Reading a nanobody's interface with a MoaD/ThiS family protein

The starting design is a 118-residue nanobody that rests all three of its binding loops against a MoaD/ThiS family protein from Sphingomonadales. Every structure and binding outcome here is a computational estimate, and none has been measured.

Target sequence: MTDGKEARLQIELCGRLADPCGRVVEIAVPDAGLSVTAMLAALEQTHPALRQPLARGRIRACINEVVAPRDAWVAPGDLVALFPPVSGG

Starting nanobody: EVQLVESGGGVVQPGGSLRLSCAASGFSSDKRTDYWYRQAAGIERELIATINLKGNTRYVDSVKGRFTISRDNSENTMYLQMNSLRAEDTGLYYCARFYIPLGLRTYWGQGTLVTVSS

Here is the predicted structure of the unmutated complex.
């Protein structure tokens, strides 16, 4: 079979990001992975209540306990956490 | 309604070059990640290159420095430039697109065959 399947990625939402949808959400992602930028776009698509909090700015992402830039790669099975911006932004 | 179609495969000698194209239709947003995979006979399909929605690229080690993924958004086309081809590059090459606006799904082309033989 030549068709691939999407895998599931769990994303922890920290602080006030958890208010609309809870502390953990799950989205479909390709087995091959995707960038943090693409992950955030997918999250906004599937969880519209997060669109405003994520669009307000400087959301920080940690992948496997390391702060990651927007072009960092995320794969199924990675530990992903999103943090709200630091006040004063 | 959405479709990906590969072209550009063929027979080439070792050391040669080919350029594959992946024409996309029915996609109206740049919220996507594009991929090239290949599959040799009797082997599971393997990812070889990606280009994310911002244009950043990644390659597996076996093709790094020899293959280049690119896109032309004005023609809704993605490319794979393959240089310094080797016999082990022989296989069926697929483009794929993870497209966010239509339910976070991966869409696949039918594949184009590349044969590298002496």
């Amino acid at each position: 079979m030549t068709d691939g399947k999407e895998a599931r990625l769990q994303i922890e939402l920290c602080g006030r990001l958890a208010d609309p949808c809870g502390r953990v959400v799950e989205i479909a992602v390709p087995d091959a992975g995707l960038s943090v930028t693409a992950m955030l776009a997918a999250l906004e698509q599937t969880h519209p209540a997060l669109r405003q909090p994520l669009a307000r700015g400087r959301i920080r992402a940690c992948i496997n306990e390391v702060v990651a830039p927007r072009d960092a790669w995320v794969a199924p099975g990675d530990l992903v956490a999103l943090f709200p911006p630091v006040s004063g932004g | 309604e959405v479709q990906l179609v590969e072209s550009g495969g063929g027979v080439v000698q070792p050391g040669g070059s080919l350029r594959l194209s992946c024409a996309a239709s029915g996609f109206s947003s740049d919220k996507r990640t594009d991929y090239w995979y290949r599959q040799a006979a009797g082997i599971e399909r393997e990812l070889i290159a990606t280009i994310n929605l911002k244009g950043n690229t990644r390659y597996v080690d076996s093709v790094k420095g020899r293959f280049t993924i690119s896109r032309d958004n004005s023609e809704n086309t993605m490319y794979l430039q393959m240089n310094s081809l080797r016999a082990e590059d022989t296989g069926l090459y697929y483009c794929a697109r993870f497209y966010i606006p239509l339910g976070l799904r991966t869409y696949w082309g039918q594949g184009t065959l590349v044969t590298v033989s002496s």

Numbering runs sequentially along each chain, with no antibody scheme. The binder's CDR1 sets Tyr35 against the target loop around Pro30, while CDR2 lies across target Ser35, Thr37, Ala38, Asp71 and Trp73. CDR3 covers a target strand and the helix bearing Ala41 and Ala42, and also reaches target Glu6. Each variant makes substitutions in the current lead, the best binder so far.

What do I100P and L104N do in CDR3? Binder Ile100 rests on target Ala41, Ala42 and Gln45, and binder Leu104 on target Ala28, Ala42, Gln45 and Thr46. Predicted affinity falls, and the starting design stays. The variant cannot be placed reliably, perhaps because it gives up two hydrophobic side chains that cover the helix.

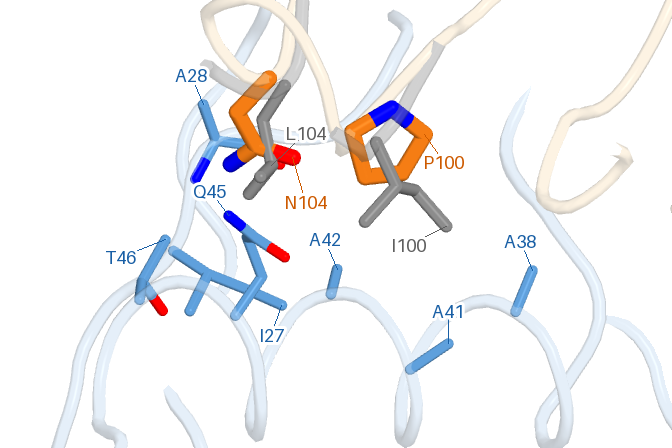
I100P and L104N laid onto the earlier pose, with old side chains gray, new ones orange, and target residues including Ala41, Ala42 and Gln45 blue. Throughout, dashed lines are the polar contacts of just the one model drawn; the text goes by what most predictions agree on, which may be fewer bonds.

How does the binder fare with N52E and P101E? Its Asn52 lies against target Ser35, while its Pro101 only grazes target Gln45. Predicted affinity rises sharply, making this the current lead. Glu52 adds a hydrogen bond to target Ser35, whereas Glu101 stays peripheral and other CDR3 contacts shift. A carboxylate accepting the serine's hydroxyl is a plausible reason, though either substitution could contribute.

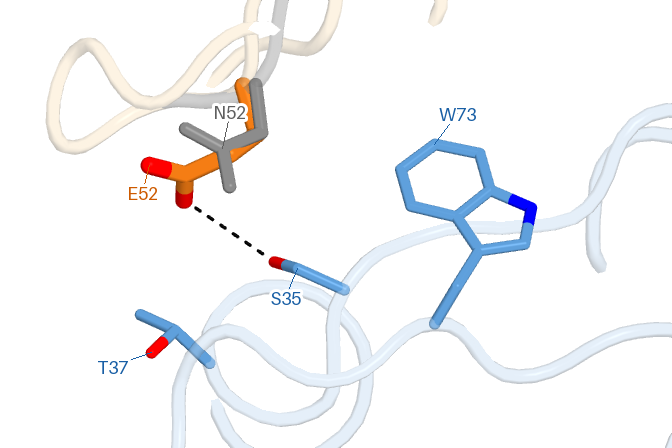
N52E beside target Ser35, Thr37 and Trp73.

What happens with Y35M and R105P? Binder Tyr35 touches target Pro30, Ala32 and Trp73 and hydrogen-bonds to the backbone of target Gly33. Binder Arg105 just brushes target Glu6. There is a large fall in predicted affinity, with no dependable pose. Losing the ring, constraining CDR3 with proline, or both could be responsible.

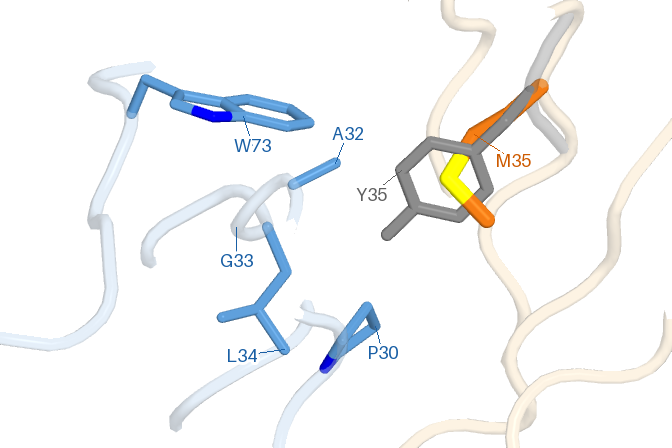
Y35M laid onto the earlier pose, near target Pro30, Gly33 and Trp73.

What about the CDR2 neighbors E52D and L53P? Glu52 bonds to target Ser35, and Leu53 covers target Thr37 and Ala38. Predicted affinity rises, and both substitutions enter the current lead. Asp52 keeps the hydrogen bond, Pro53 touches only Ala38, and binder Asn56 gains contact with target Asp71. The shorter acid or the stiffer loop may seat CDR2 better.

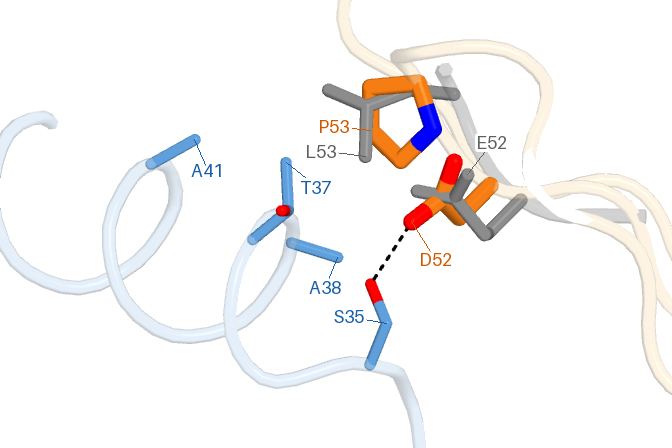
E52D and L53P with target Ser35, Thr37 and Ala38.

How does Y35M behave alongside P53N? Binder Tyr35 now meets target Pro30, Gly33 and Trp73, and binder Pro53 meets target Ala38. Predicted affinity holds about level, so the current lead stays. Met35 retains only Pro30, while Asn53 touches target Thr37 and hydrogen-bonds to the backbone of Ala38. Methionine is tolerated here, which casts suspicion on R105P in the earlier pairing, although the new contacts may be compensating.

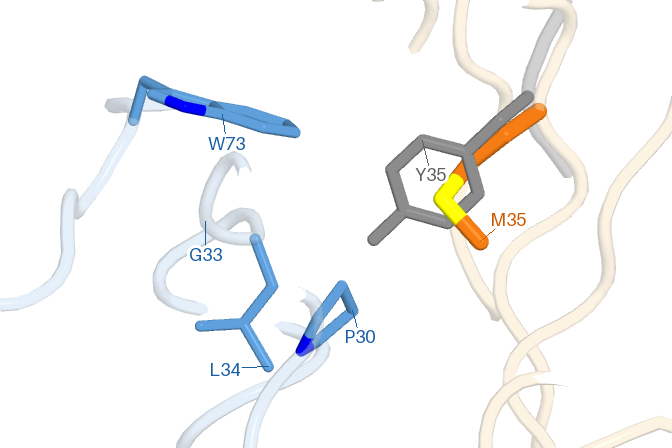
Y35M beside target Pro30, Gly33 and Trp73.

Where do R32V and N56R take the design? Binder Arg32 has no persistent target contact, and binder Asn56 lies against target Asp71. Predicted affinity is about the same, and neither is kept. Val32 also makes no steady contact, and Arg56 touches Asp71 without forming a salt bridge, so the interface seems to gain little.

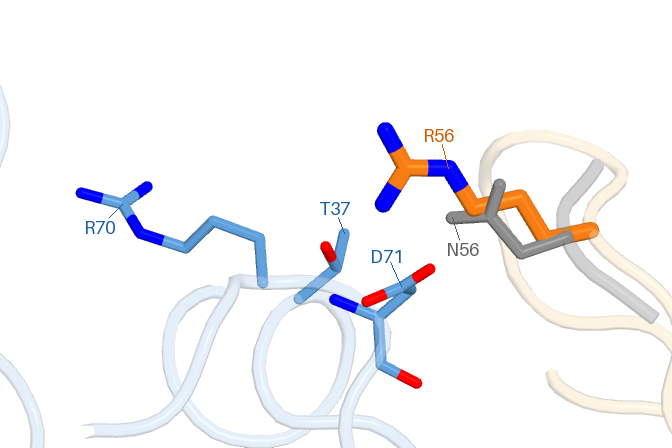
N56R near target Thr37, Arg70 and Asp71.

What follows from two aromatic substitutions, T33F and R58Y? Binder Thr33 skims target Ala38, while binder Arg58 leans on target Trp73. Predicted affinity falls steeply, and no convincing pose emerges. Phenylalanine may be too bulky beside the helix, or tyrosine may replace arginine poorly against the tryptophan ring.

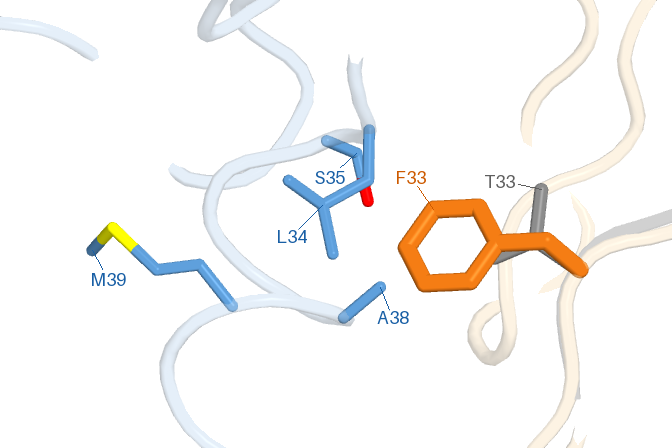
T33F laid onto the earlier pose, near target Leu34, Ser35 and Ala38.

What if R32V comes with P53L? Binder Arg32 still lacks a steady partner, and binder Pro53 touches only target Ala38. This time predicted affinity rises, and the variant becomes the current lead. The restored Leu53 spans target Thr37 and Ala38, and binder Leu104 picks up target Ile27. Broader nonpolar coverage may help, but Val32 could also act indirectly, despite making no lasting contact.

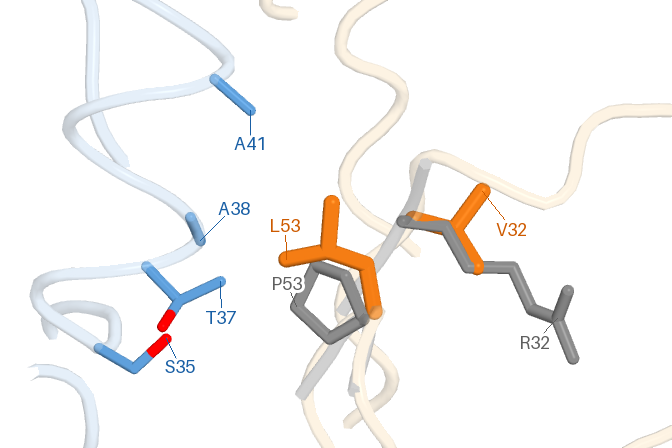
P53L and R32V, with target Thr37, Ala38 and Ala41.

How do L53I and F98R compare with that? Binder Leu53 covers target Thr37 and Ala38, and binder Phe98 nestles among target Val29, Pro30 and Leu34. The fall in predicted affinity is large, and the variant's placement is uncertain. Putting a charge into that hydrophobic patch seems a likelier cause than exchanging leucine for its isomer.

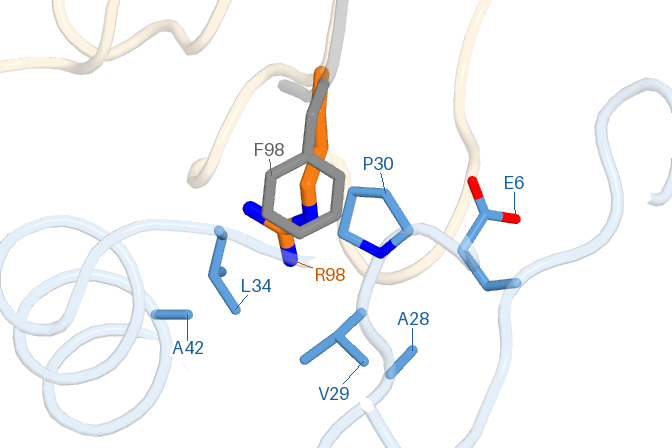
F98R laid onto the earlier pose, among target Val29, Pro30 and Leu34.

What is the effect of T57I and R105K? Binder Thr57 makes no regular contact, and binder Arg105 scarcely reaches target Glu6. Predicted affinity hardly moves, leaving the current lead in place. Ile57 and Lys105 are just as peripheral, and lysine preserves the positive charge, so the target probably sees much the same surface.

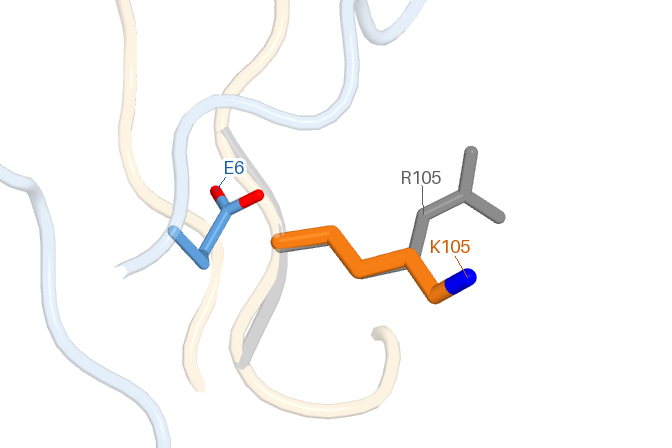
R105K beside target Glu6.

What comes of D52S with L104K? Binder Asp52 hydrogen-bonds to target Ser35, and binder Leu104 sits among target Ile27, Ala28, Ala42 and Thr46. Predicted affinity drops a long way, with no trustworthy pose. Serine may not reproduce the carboxylate's bond, and lysine would bring a charge into a largely nonpolar site.

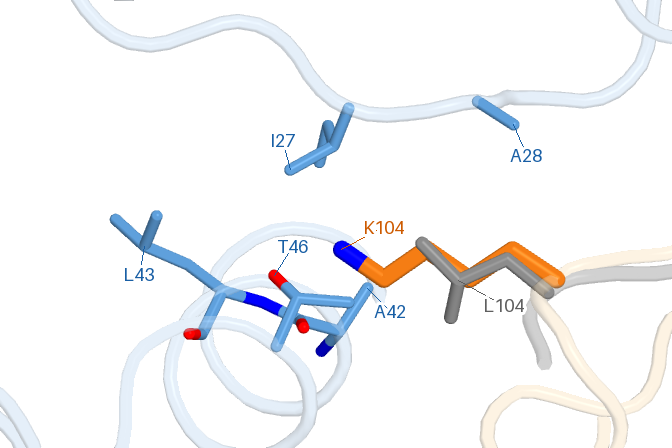
L104K laid onto the earlier pose, near target Ile27, Ala28, Ala42 and Thr46.

How does the interface respond to Y35V and R105H? Binder Tyr35 engages target Pro30, Ala32, Gly33 and Trp73, while binder Arg105 sits at the edge of target Glu6. A steep fall in predicted affinity follows, and the complex cannot be modelled with confidence. Short, branched valine may fail to fill space that tyrosine or methionine can reach, though His105 may share the blame.

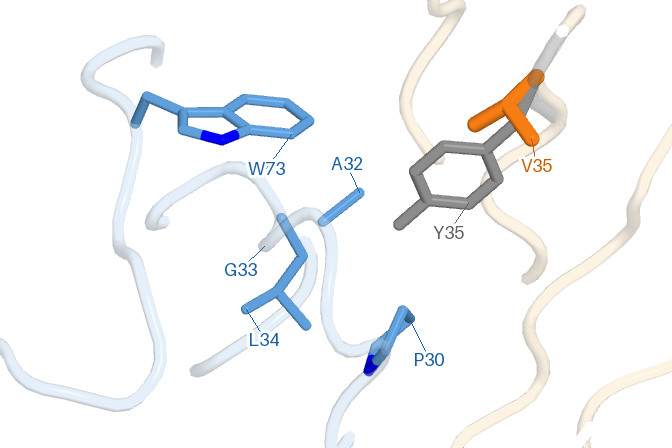
Y35V laid onto the earlier pose, facing target Pro30, Ala32 and Trp73.

What do L53P and G55D do together? Binder Leu53 contacts target Thr37 and Ala38, and binder Gly55 has no stable partner. Predicted affinity is essentially unchanged, and the current lead stands. Pro53 gives up Thr37, Asp55 finds no steady contact, and binder Ile100 gains target Ala38. Touching Thr37 from position 53 therefore appears dispensable.

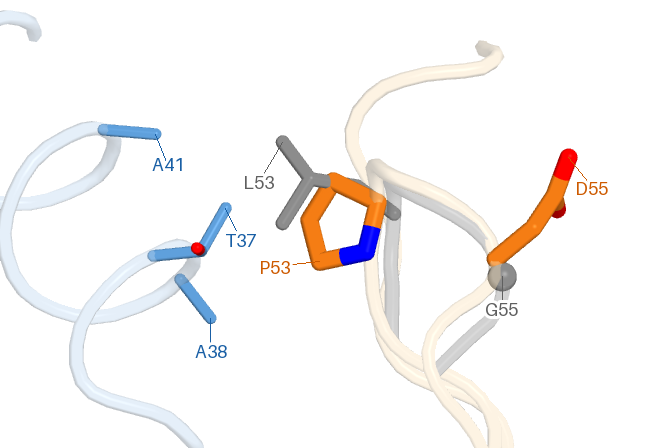
L53P and G55D with target Thr37, Ala38 and Ala41.

And L53I combined with L104N? Binder Leu53 lies on target Thr37 and Ala38, and binder Leu104 bridges target Ile27, Ala28, Ala42 and Thr46. Predicted affinity stays roughly even, so neither is carried forward. Ile53 keeps both partners, while Asn104 hydrogen-bonds to target Thr46 and the backbone of Ala42. Those bonds may offset lost hydrophobic contact. The result also points toward I100P and F98R as the costly substitutions in the earlier pairings.

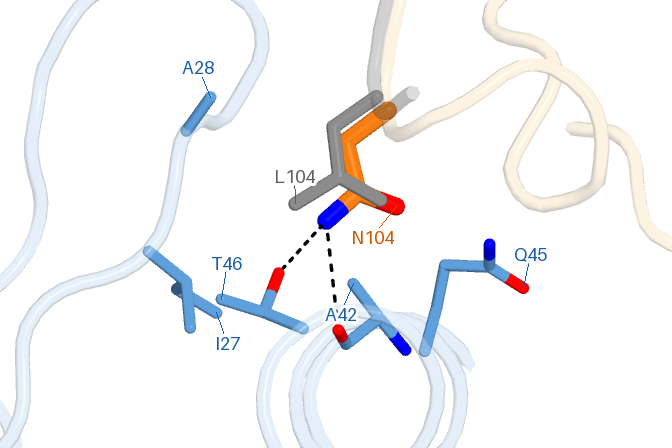
L104N among target Ala28, Ala42 and Thr46.

What changes when L53I is paired with R105E? Binder Leu53 again starts on target Thr37 and Ala38, with binder Arg105 lightly touching target Glu6. Predicted affinity falls. Both replacements keep those contacts, but binder Asn56 loses target Asp71. That loss also occurs in the previous variant, so repulsion between binder Glu105 and target Glu6 is the more plausible explanation.

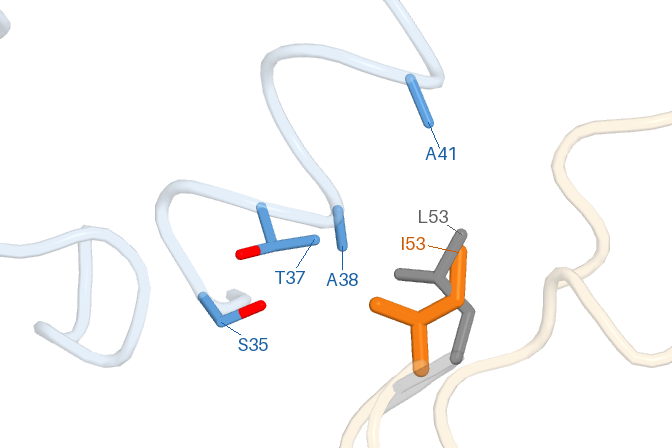
L53I beside target Ser35, Thr37 and Ala38.

How do Y35R and T106K play out? Binder Tyr35 lies between the target's Pro30 loop and Trp73, and binder Thr106 hydrogen-bonds to target Glu6 through both backbone and side chain. Predicted affinity falls heavily, and no reliable pose is found. Arginine may suit the tyrosine's nonpolar surroundings poorly, and lysine, despite complementing Glu6 in charge, may lose threonine's bonding geometry.

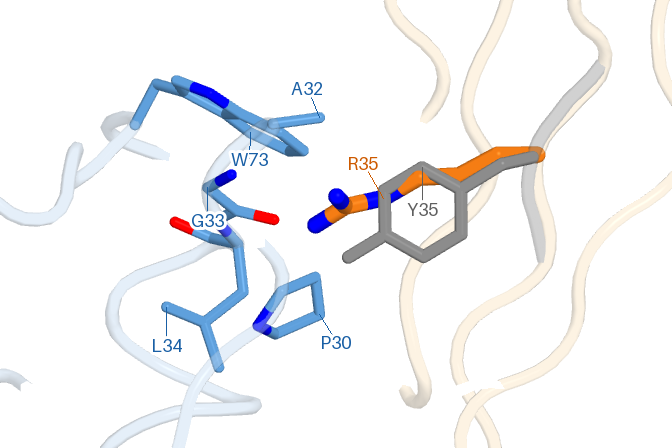
Y35R laid onto the earlier pose, near target Pro30, Gly33 and Trp73.

What about F98T with I100R? Binder Phe98 covers target Val29, Pro30 and Leu34, and binder Ile100 covers target Ala41, Ala42 and Gln45. Predicted affinity falls far below that of the current lead, with the pose left unresolved. Shrinking one hydrophobic side chain and charging the other probably undermines CDR3's hold, though their effects cannot be separated.

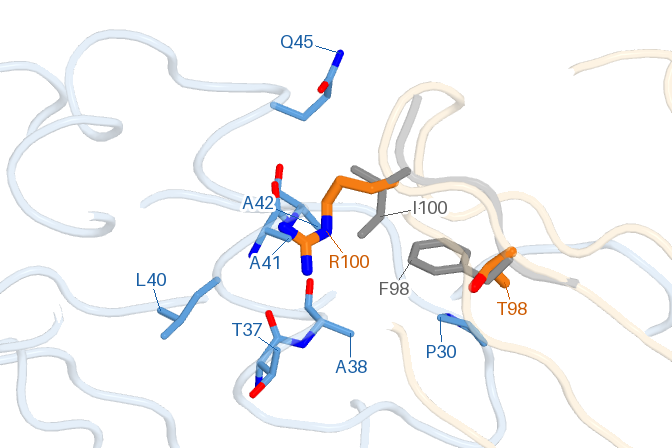
F98T and I100R laid onto the earlier pose, with target Pro30, Ala41, Ala42 and Gln45.

What do K54R and N56R bring to CDR2? Binder Lys54 touches target Thr37, and binder Asn56 touches target Asp71. There is no clear change in predicted affinity, and the current lead remains. Both contacts persist, and Arg56 now forms a salt bridge with Asp71. The contacts do not explain why this brings no gain.

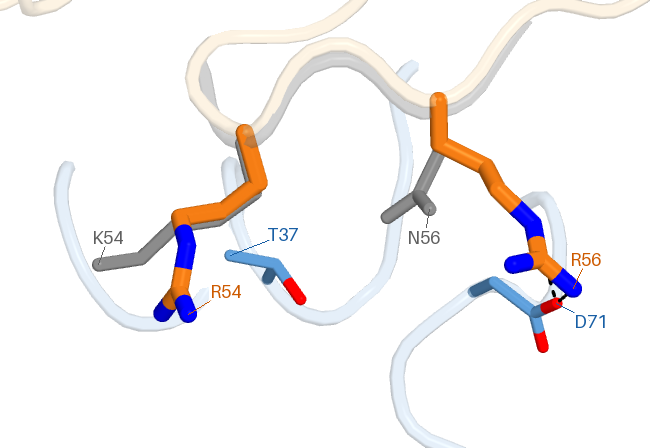
K54R and N56R beside target Thr37 and Asp71.

The best design overall is the variant made with R32V and P53L, which differs from the start by R32V, N52D and P101E. Its predicted affinity is far higher than the starting design's, and its interface is modelled with confidence.

Final nanobody: EVQLVESGGGVVQPGGSLRLSCAASGFSSDKVTDYWYRQAAGIERELIATIDLKGNTRYVDSVKGRFTISRDNSENTMYLQMNSLRAEDTGLYYCARFYIELGLRTYWGQGTLVTVSS

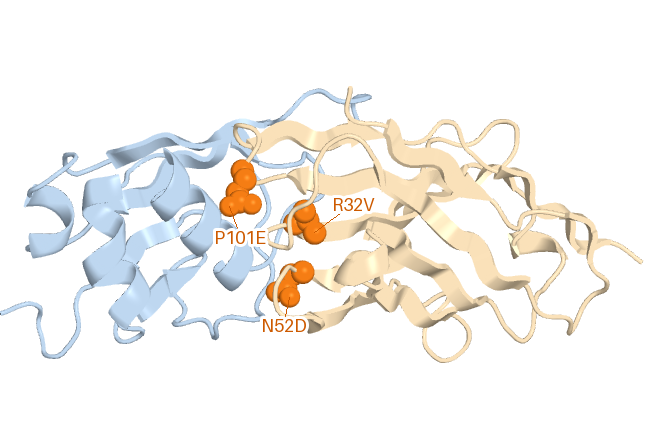
The final complex, with the target pale blue, the binder pale orange, and side chains that differ from the start as orange spheres.

The predictions favor a binder that covers this target's nonpolar patches with substantial, uncharged side chains. That means Tyr35 against target Pro30 and Trp73, Phe98 among target Val29, Pro30 and Leu34, Ile100 on the helix alanines, and Leu104 between strand and helix. Met35 and Asn104 are each tolerated in one pairing, without improving on the current lead.

Around that center, they favor an acid at binder position 52, aspartate in the best design, bonded to target Ser35. That design also keeps Thr106 bonded to target Glu6, and Thr50 and Arg58 against target Trp73. Binder position 53 accepts leucine, isoleucine, proline or asparagine, depending on context, and arginines at 54 and 56 offer no clear advantage. The binder's Val32 and Glu101 arrive in improved variants, but their contacts suggest no direct role.

Because the substitutions come in pairs, the warnings about single positions are inferences. The predictions argue against positive charge at binder positions 35, 98, 100 and 104, small side chains at 35 and 98, and proline at 100 or 105. They also discourage combining aromatic rings at 33 and 58, and placing lysine at 106 or an acid at 105, next to target Glu6.